# Refining a Minibinder One Swap at a Time

The target is a putative Se/S carrier protein-like domain-containing protein from Bacillota.

Target sequence: MELYIITFKHGSYAVAAYNKLQGYGVRNIRASQTPFSIKGECDMCIKAYGQDTLDIVLDECKGRYPVSNVYQEVNENSRTYYRLLS

Starting binder: NNEEEARQRRLEALLKELNRFLEIGGSMSEAELEREKEELKRQFPPEFSRIIESFFRFLIDEKRAQ

A model of the two together, with the target as the first chain:
């Protein structure tokens, strides 16, 4: 199952979006500190597990919670890195 | 593991507290926001302090921009 990282223009948008999605009962999301390697300025992000969940998160955020970027977490040979998707 | 799950639950609890300030923070003075920021930093593990700082800085910056 793919893991996606959604970053926001400000951490407050991540807070609001996460709480709204949780209120709707959206599963397979987690709140997280943005990985340091992405340099989200010690910011908050949303982790979405699977493409369907990513689509739900982006649909909720469109026009409401300004998203900055979407990354895919890639794990290879015990190494984790983040591939920019948009 | 149990430690990662506990950390996740604490983070989610923090996000609920921060969400409340999105609703009421506009009616609070900067001094009140600063005090609440320090109180949250004391209540939650130090690994979350930068999240708290960034969040309240955002709230204060928005108030000043109005």
């Amino acid at each position: 199952m793919e893991l996606y990282i959604i970053t926001f223009k400000h951490g407050s948008y991540a807070v609001a979006a996460y709480n709204k999605l949780q209120g709707y009962g959206v599963r397979n999301i987690r709140a997280s500190q943005t990985p340091f390697s992405i340099k989200g300025e010690c910011d908050m992000c949303i982790k979405a597990y699977g493409q369907d969940t990513l689509d739900i998160v982006l649909d909720e955020c469109k026009g409401r919670y300004p998203v900055s970027n979407v990354y895919q977490e890639v794990n290879e040979n015990s190494r984790t890195y983040y591939r920019l998707l948009s | 593991n149990n430690e990662e799950e506990a950390r996740q639950r604490r983070l989610e609890a923090l996000l609920k507290e921060l969400n409340r300030f999105l609703e009421i923070g506009g009616s609070m003075s900067e001094a009140e926001l600063e005090r609440e920021k320090e109180e949250l930093k004391r209540q939650f593990p130090p690994e979350f302090s930068r999240i708290i700082e960034s969040f309240f800085r955002f709230l204060i910056d928005e108030k000043r921009a109005q």

The structures and binding effects described here were all computed; believable as they may be, they are predictions, not measurements.

## L15A

The first candidate replaced Leu15, in the binder's first helix, with alanine, and was computed to be strongly favorable. Leu15 had packed against the target's Tyr18, Ala31 and Met44, while its backbone hydrogen-bonded to the target's Asn19. Ala15 gave up all of that side-chain packing but kept the backbone bond. Elsewhere, the binder's Ser54 gained a hydrogen bond to the target's His10. A plausible reading is that leucine was bulkier than this spot needed, and that a small nonpolar side chain sat there more comfortably. L15A became the current lead.

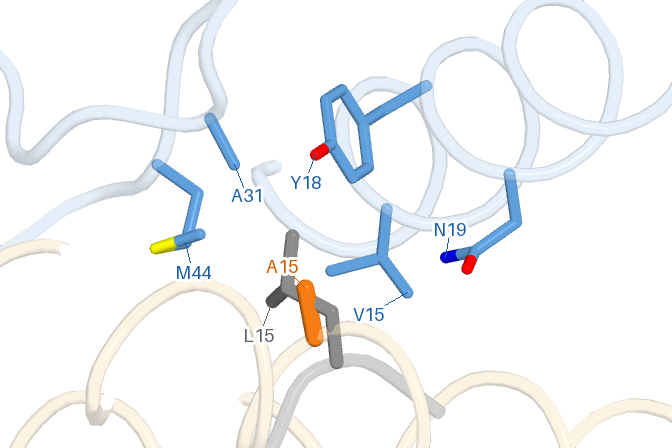
Close-up of L15A, with the old side chain in gray, the new one in orange and the target's residues, including Tyr18, Asn19, Ala31 and Met44, in blue. The close-ups each come from a single predicted structure, whose polar contacts are dashed; only those that persist from model to model count as bonds in the text.

## L11D

Next, Leu11 in helix 1 of the binder was changed to aspartate, and the candidate came out far behind the current lead in the prediction. Leu11 had rested against the target's Ser32 and Met44. Asp11 stayed close to Ser32 and formed new hydrogen bonds with Ser32 and Gln33, including one to the Gln33 backbone, but its contact with Met44 was gone. The likely cost was placing a negative charge where a greasy side chain had met a greasy methionine, a loss the new polar bonds did not appear to repay. The L15A design stayed in the lead.

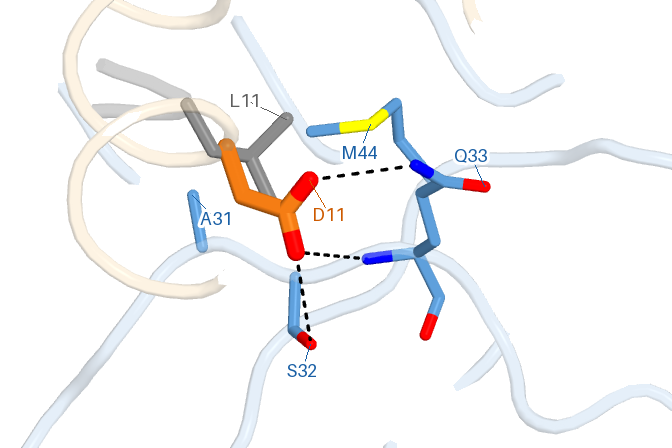
Close-up of L11D beside the target's Ala31, Ser32, Gln33 and Met44.

## I51Y

This swap put tyrosine in place of Ile51, in the binder's third helix. It was predicted to destabilize the complex by a large margin. The isoleucine had packed on the target's Gln33 and Met44. Tyr51 touched both of those plus Cys42 and Asp43, and added a hydrogen bond to Gln33. The binder's Glu5 also picked up a salt bridge with the target's Arg30, while Ser54 lost its bond to His10. On contacts alone this looks like a gain, so the contact list does not explain the result; the larger, more polar side chain may simply have suited the site less well. The current lead was kept.

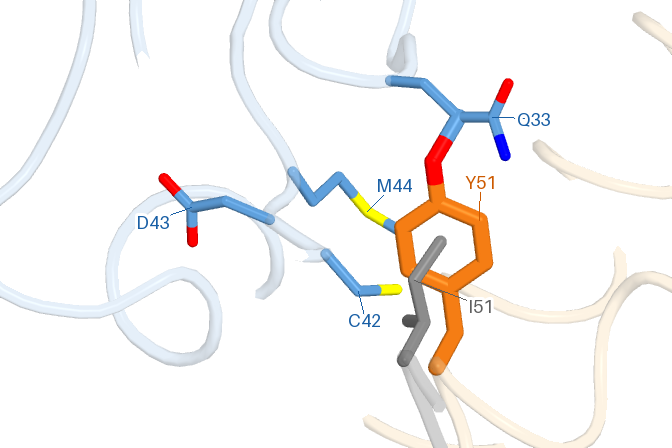
Close-up of I51Y with the target's Gln33, Cys42, Asp43 and Met44.

## L11F

Position 11 was tried again, this time with phenylalanine, and the result was computed to be unfavorable, though by less than the aspartate. Leu11 had touched the target's Ser32 and Met44; Phe11 covered those and reached Ala31 and Gln33 as well. The binder's Leu22 also came to rest on Val15 of the target. Since the greasy character was preserved, the added bulk of the ring is the likeliest drawback. The lead did not change.

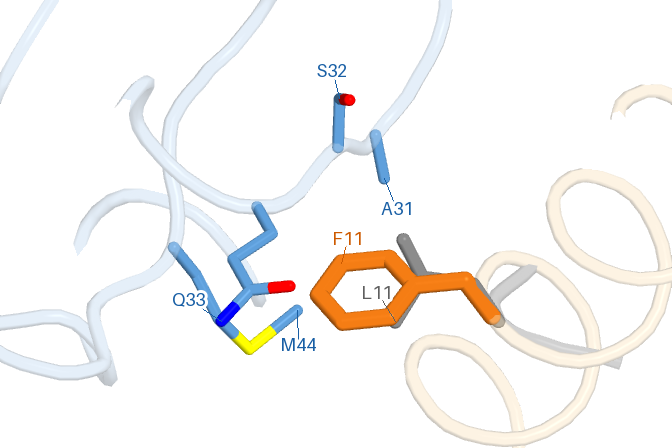
Close-up of L11F against the target's Ala31, Ser32, Gln33 and Met44.

## F55Y

Phe55 in the binder's helix 3 became tyrosine, which amounts to adding one hydroxyl group. The candidate came out far behind in the prediction. Before and after, the ring packed on the same two target residues, Ser12 and Val15, and no new hydrogen bond appeared. The contacts therefore offer no explanation. One possibility is that the hydroxyl had to give up water without finding a partner on the target. The lead still carried Phe55.

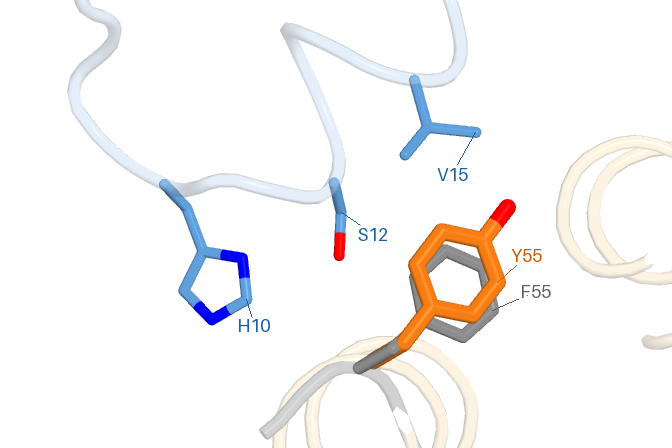
Close-up of F55Y near the target's His10, Ser12 and Val15.

## Q8W

Gln8, in helix 1 of the binder, was exchanged for tryptophan, and this was computed to be strongly unfavorable. The glutamine had done two jobs: it lay against the target's Arg30, and its side chain hydrogen-bonded to the backbone of Ala31. With Trp8 the model could not place the binder reliably, so its new contacts cannot be read. Tryptophan is much larger and cannot copy glutamine's polar amide, which probably mattered here. The design was set aside.

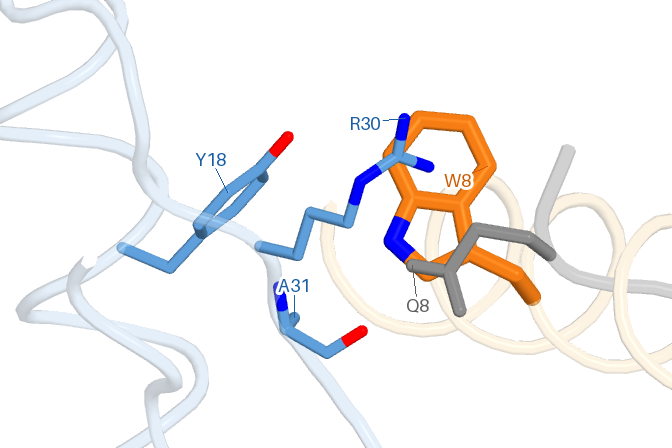
Close-up of Q8W with the target's Tyr18, Arg30 and Ala31.

## A15D

Ala15, part of the lead since the L15A swap, was replaced by aspartate. The prediction put this candidate far behind. Ala15 had only its backbone hydrogen bond to the target's Asn19, with no side-chain packing to lose. Even so, no trustworthy docked arrangement emerged for Asp15. A charged group was probably a poor match for a position whose surroundings include the target's Ala31 and Met44. Alanine remained in the lead.

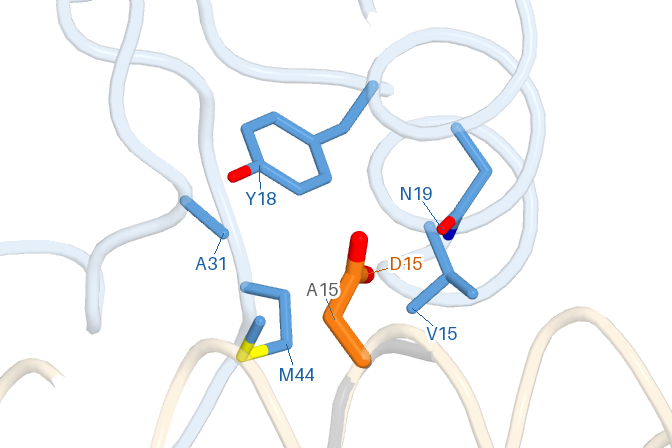
Close-up of A15D, with the variant laid onto the earlier design's pose, near the target's Val15, Tyr18, Asn19, Ala31 and Met44.

## Q43K

Gln43 sits in the binder's second helix, away from the target, and here it became lysine. The swap was computed to be roughly neutral. Neither side chain held a steady contact with the target. Other parts of the binder did shift: Glu5 formed a salt bridge with the target's Arg30, and Glu12 packed on Arg30 and Ala31. Those extra contacts brought no predicted benefit. The neutral result fits a residue outside the interface, and the lead was left as it was.

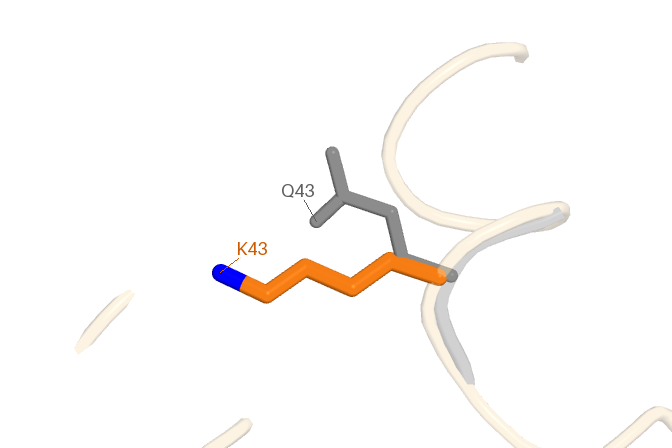
Close-up of Q43K, where no target residue is close enough to be drawn.

## F55R

Position 55 came up again, with arginine in place of Phe55, and the candidate was predicted to destabilize the complex severely. The phenylalanine's packing on the target's Ser12 and Val15 could not be compared with anything new, because the model gave no dependable placement for the Arg55 version. A long, positively charged chain is a poor substitute for a flat greasy ring beside a valine, which may account for the loss. Phe55 was retained.

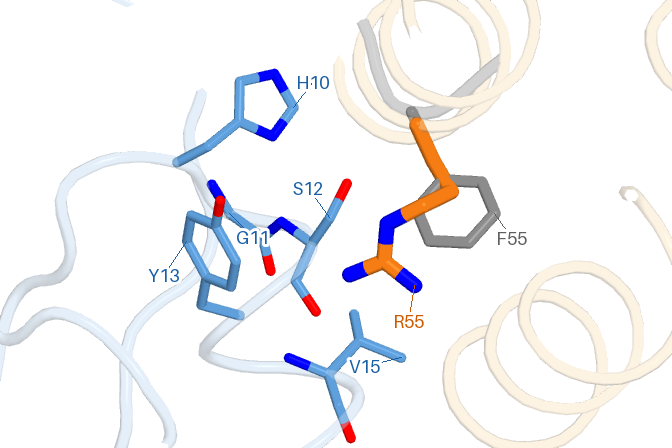
Close-up of F55R, with the variant laid onto the earlier design's pose, near the target's His10, Gly11, Ser12, Tyr13 and Val15.

## K16N

Lys16, at the edge of the contact area in the binder's helix 1, was shortened to asparagine. This came out behind in the prediction, by a clear but not large margin. The lysine had made only a marginal contact with the target's Asn19; Asn16 grazed both Asn19 and Tyr18. Glu5 also gained a salt bridge with the target's Arg30. The contacts do not account for the drop, though losing a positive charge may have played a part. The lead kept its lysine.

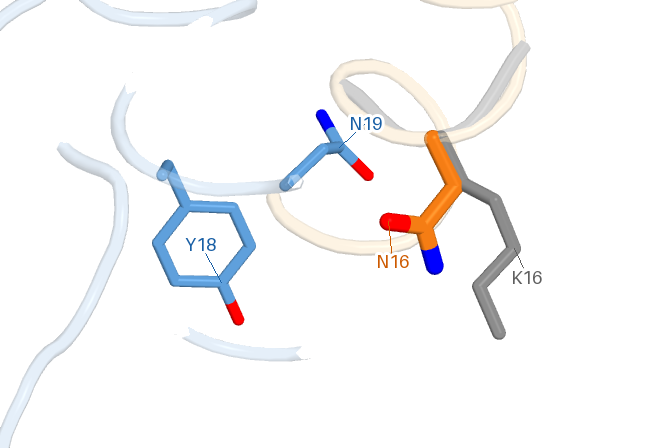
Close-up of K16N beside the target's Tyr18 and Asn19.

## L18I

Leu18, in the binder's first helix, was swapped for isoleucine, a side chain with the same atoms branched differently. It was computed to be strongly unfavorable. Leu18 had packed on the target's Val15, whereas the Ile18 version had no reliably predicted pose. Size and greasiness were unchanged, so the shape of the side chain is the natural suspect. The lead stood.

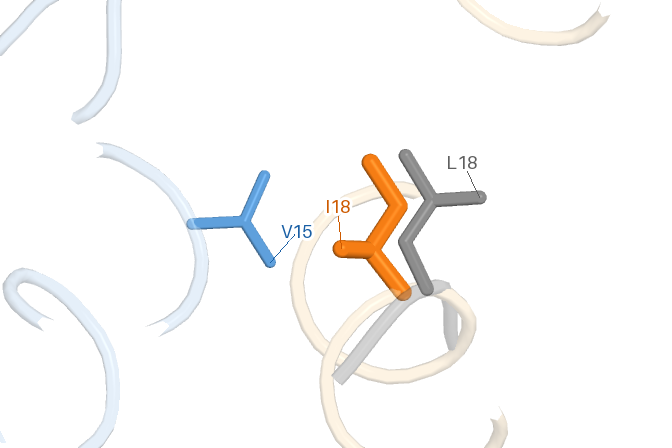
Close-up of L18I, with the variant laid onto the earlier design's pose, near the target's Val15.

## A15V

Here Ala15 was enlarged modestly to valine, and the candidate came out about level with the current lead. Val15 of the binder packed on the target's Tyr18 and Ala31, contacts alanine did not make, but the backbone hydrogen bond to Asn19 was no longer seen. The gain and the loss may have roughly cancelled. With no predicted advantage, the swap was not carried forward.

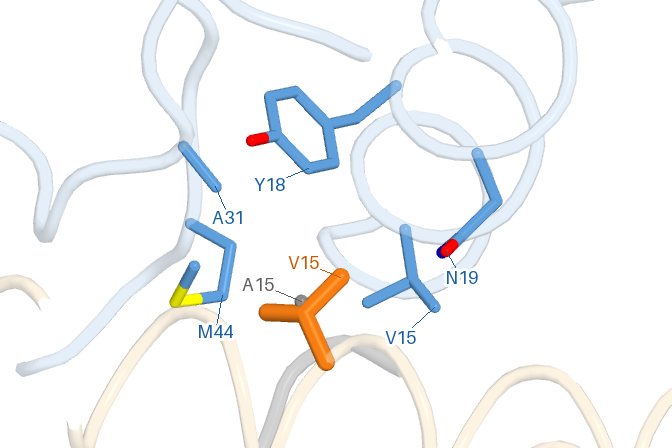
Close-up of A15V with the target's Val15, Tyr18, Asn19, Ala31 and Met44.

## F55H

Phe55 was next changed to histidine, and the prediction placed this candidate far ahead. The phenylalanine had packed on the target's Ser12 and Val15. His55 still packed on Ser12, now with a hydrogen bond to it, and let go of Val15. The binder's Leu22 took up contact with Val15, and its Phe48 with the target's Gln33. Histidine's smaller, polar ring probably suited the serine, pairing with it in a way the tyrosine had not. F55H joined L15A in the new current lead.

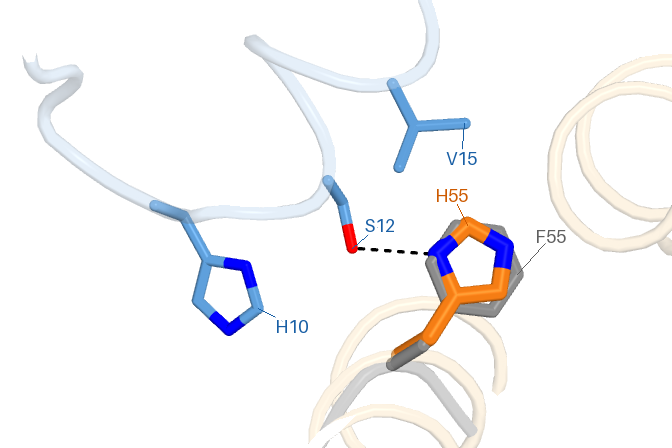
Close-up of F55H against the target's His10, Ser12 and Val15.

## E12Q

Glu12, in the binder's helix 1, lost its charge by becoming glutamine, and the candidate was predicted to destabilize the complex strongly. In the lead, Glu12 packed on the target's Tyr18 and formed a salt bridge with Arg30. Gln12 hydrogen-bonded to Tyr18 and to the backbone of Ala31 instead, while the neighboring Gln8 lost its own contacts with Arg30 and Ala31. Removing the negative charge that faced a positive arginine is the likeliest cause. Glu12 stayed.

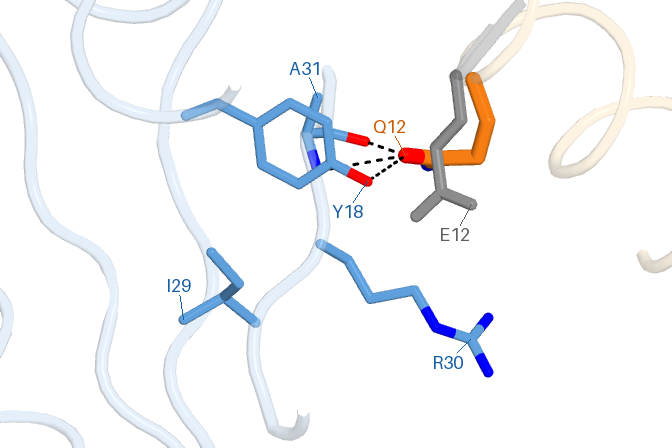
Close-up of E12Q with the target's Tyr18, Ile29, Arg30 and Ala31.

## S54N

Ser54 in the binder's helix 3 was replaced by asparagine, with a computed effect close to nil. The serine had hydrogen-bonded to the target's His10; Asn54 made only slight contact with it. That bond therefore seems to have contributed little in the prediction. The lead was unchanged.

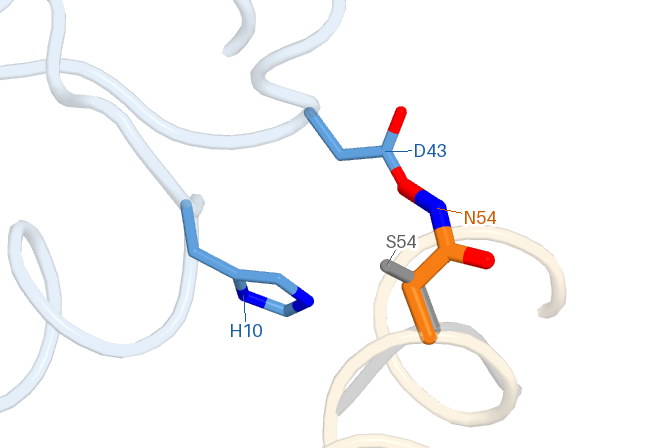
Close-up of S54N near the target's His10 and Asp43.

## E3A

Near the start of the binder's helix 1, Glu3 was trimmed to alanine, and the two designs came out essentially even. Neither residue held a steady contact with the target, so little change was to be expected. Glu3 was kept.

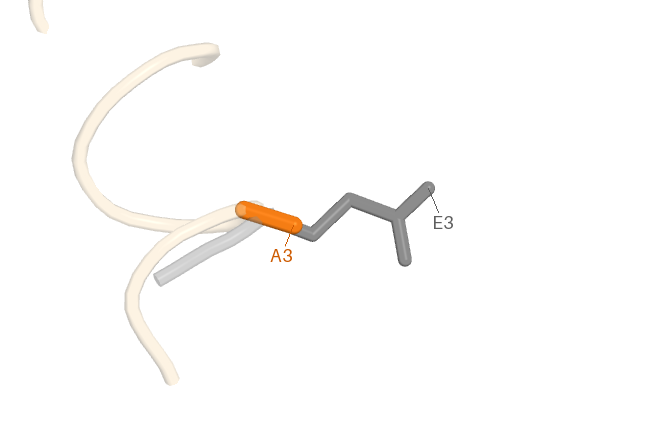
Close-up of E3A, where no target residue is close enough to be drawn.

## E53D

Glu53, in the binder's third helix, was shortened to aspartate, which was computed to be neither favorable nor unfavorable. The charge was the same, and neither version steadily touched the target. The lead held.

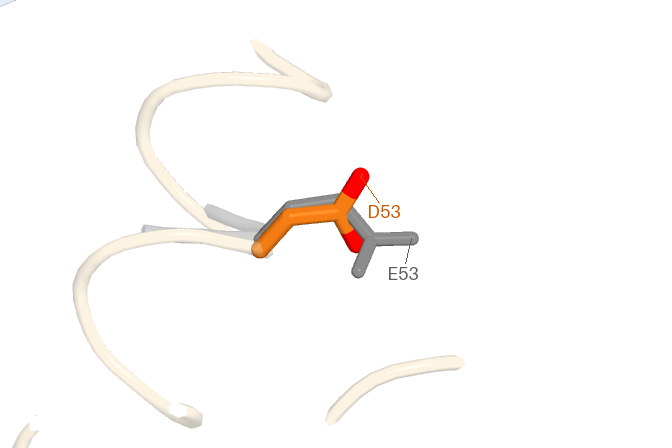
Close-up of E53D, where no target residue is close enough to be drawn.

## R50D

Arg50, also in helix 3 of the binder, was turned into aspartate, reversing its charge. The candidate tied with the lead in the prediction. Both side chains packed on the target's Cys42, a neutral residue, so the sign of the charge appears to matter little here. Arginine was retained.

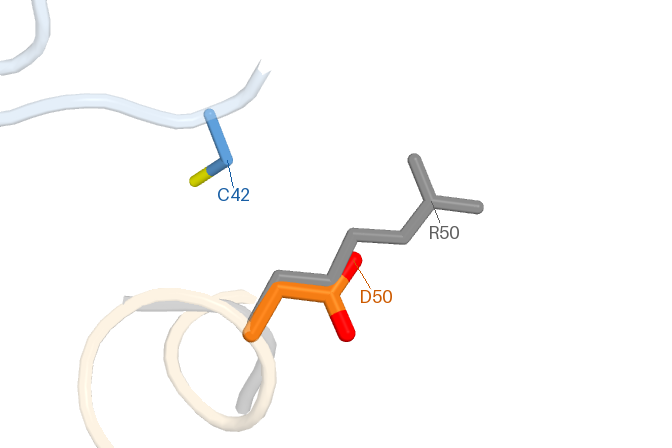
Close-up of R50D beside the target's Cys42.

## E23F

Finally, Glu23, toward the end of the binder's helix 1, became phenylalanine, and no meaningful difference was predicted. Neither side chain steadily met the target, though Leu22 next door lost its packing on Val15. A greasy ring without a partner had little to offer. The swap was not adopted.

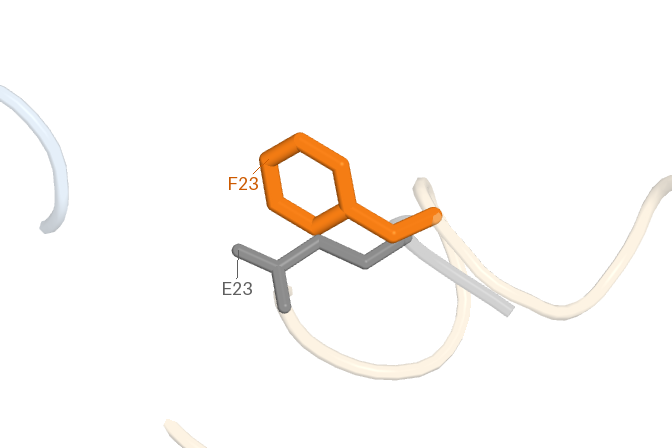
Close-up of E23F, where no target residue is close enough to be drawn.

## The final design

The best design overall was the start plus L15A + F55H, predicted to bind far better than the starting binder. Each swap was tested alone on the lead of its time, so each earns its own share of the predicted gain.

Final binder: NNEEEARQRRLEALAKELNRFLEIGGSMSEAELEREKEELKRQFPPEFSRIIESHFRFLIDEKRAQ

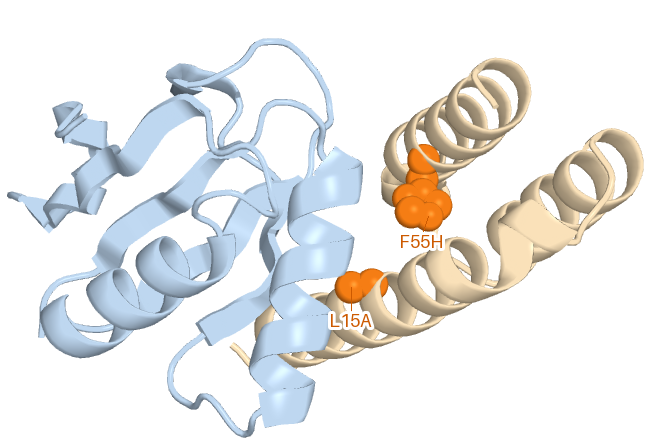
The whole final complex, with the target in pale blue, the binder in pale orange and the side chains that differ from the start as orange spheres.

## What this target wants from a binder

The predictions favor a binder that lays helices 1 and 3 across the target, with greasy side chains at the center and well-matched polar ones around them.

At position 11, leucine was favored beside the target's Ser32, Gln33 and Met44; phenylalanine did worse and aspartate much worse. Isoleucine at 51 serves the same region, and tyrosine there was heavily penalized despite its extra contacts. Leucine at 18 meets the target's Val15, and even isoleucine was a poor replacement.

Position 15 calls for something small and nonpolar. Alanine and valine scored alike, leucine was much worse than alanine, and aspartate was also strongly disfavored.

Position 55, facing Ser12, favored histidine over phenylalanine, while tyrosine and arginine both fell far below phenylalanine. An aromatic ring is thus not enough, and neither is polarity.

Near Arg30, the predictions favor a negative charge at position 12 and glutamine at position 8, where tryptophan fared badly. Lysine at 16 was preferred to asparagine, for reasons that remain unclear.

Positions 3, 23, 43, 50, 53 and 54 tolerated the swaps tried, so they offer freedom more than predicted affinity. Leu22 and Phe58 also touch the target but were never varied, so their importance is untested.

The broader lesson is to avoid charge in the greasy center, to avoid bulk added only for more contacts, and not to judge a swap by counting the contacts it gains.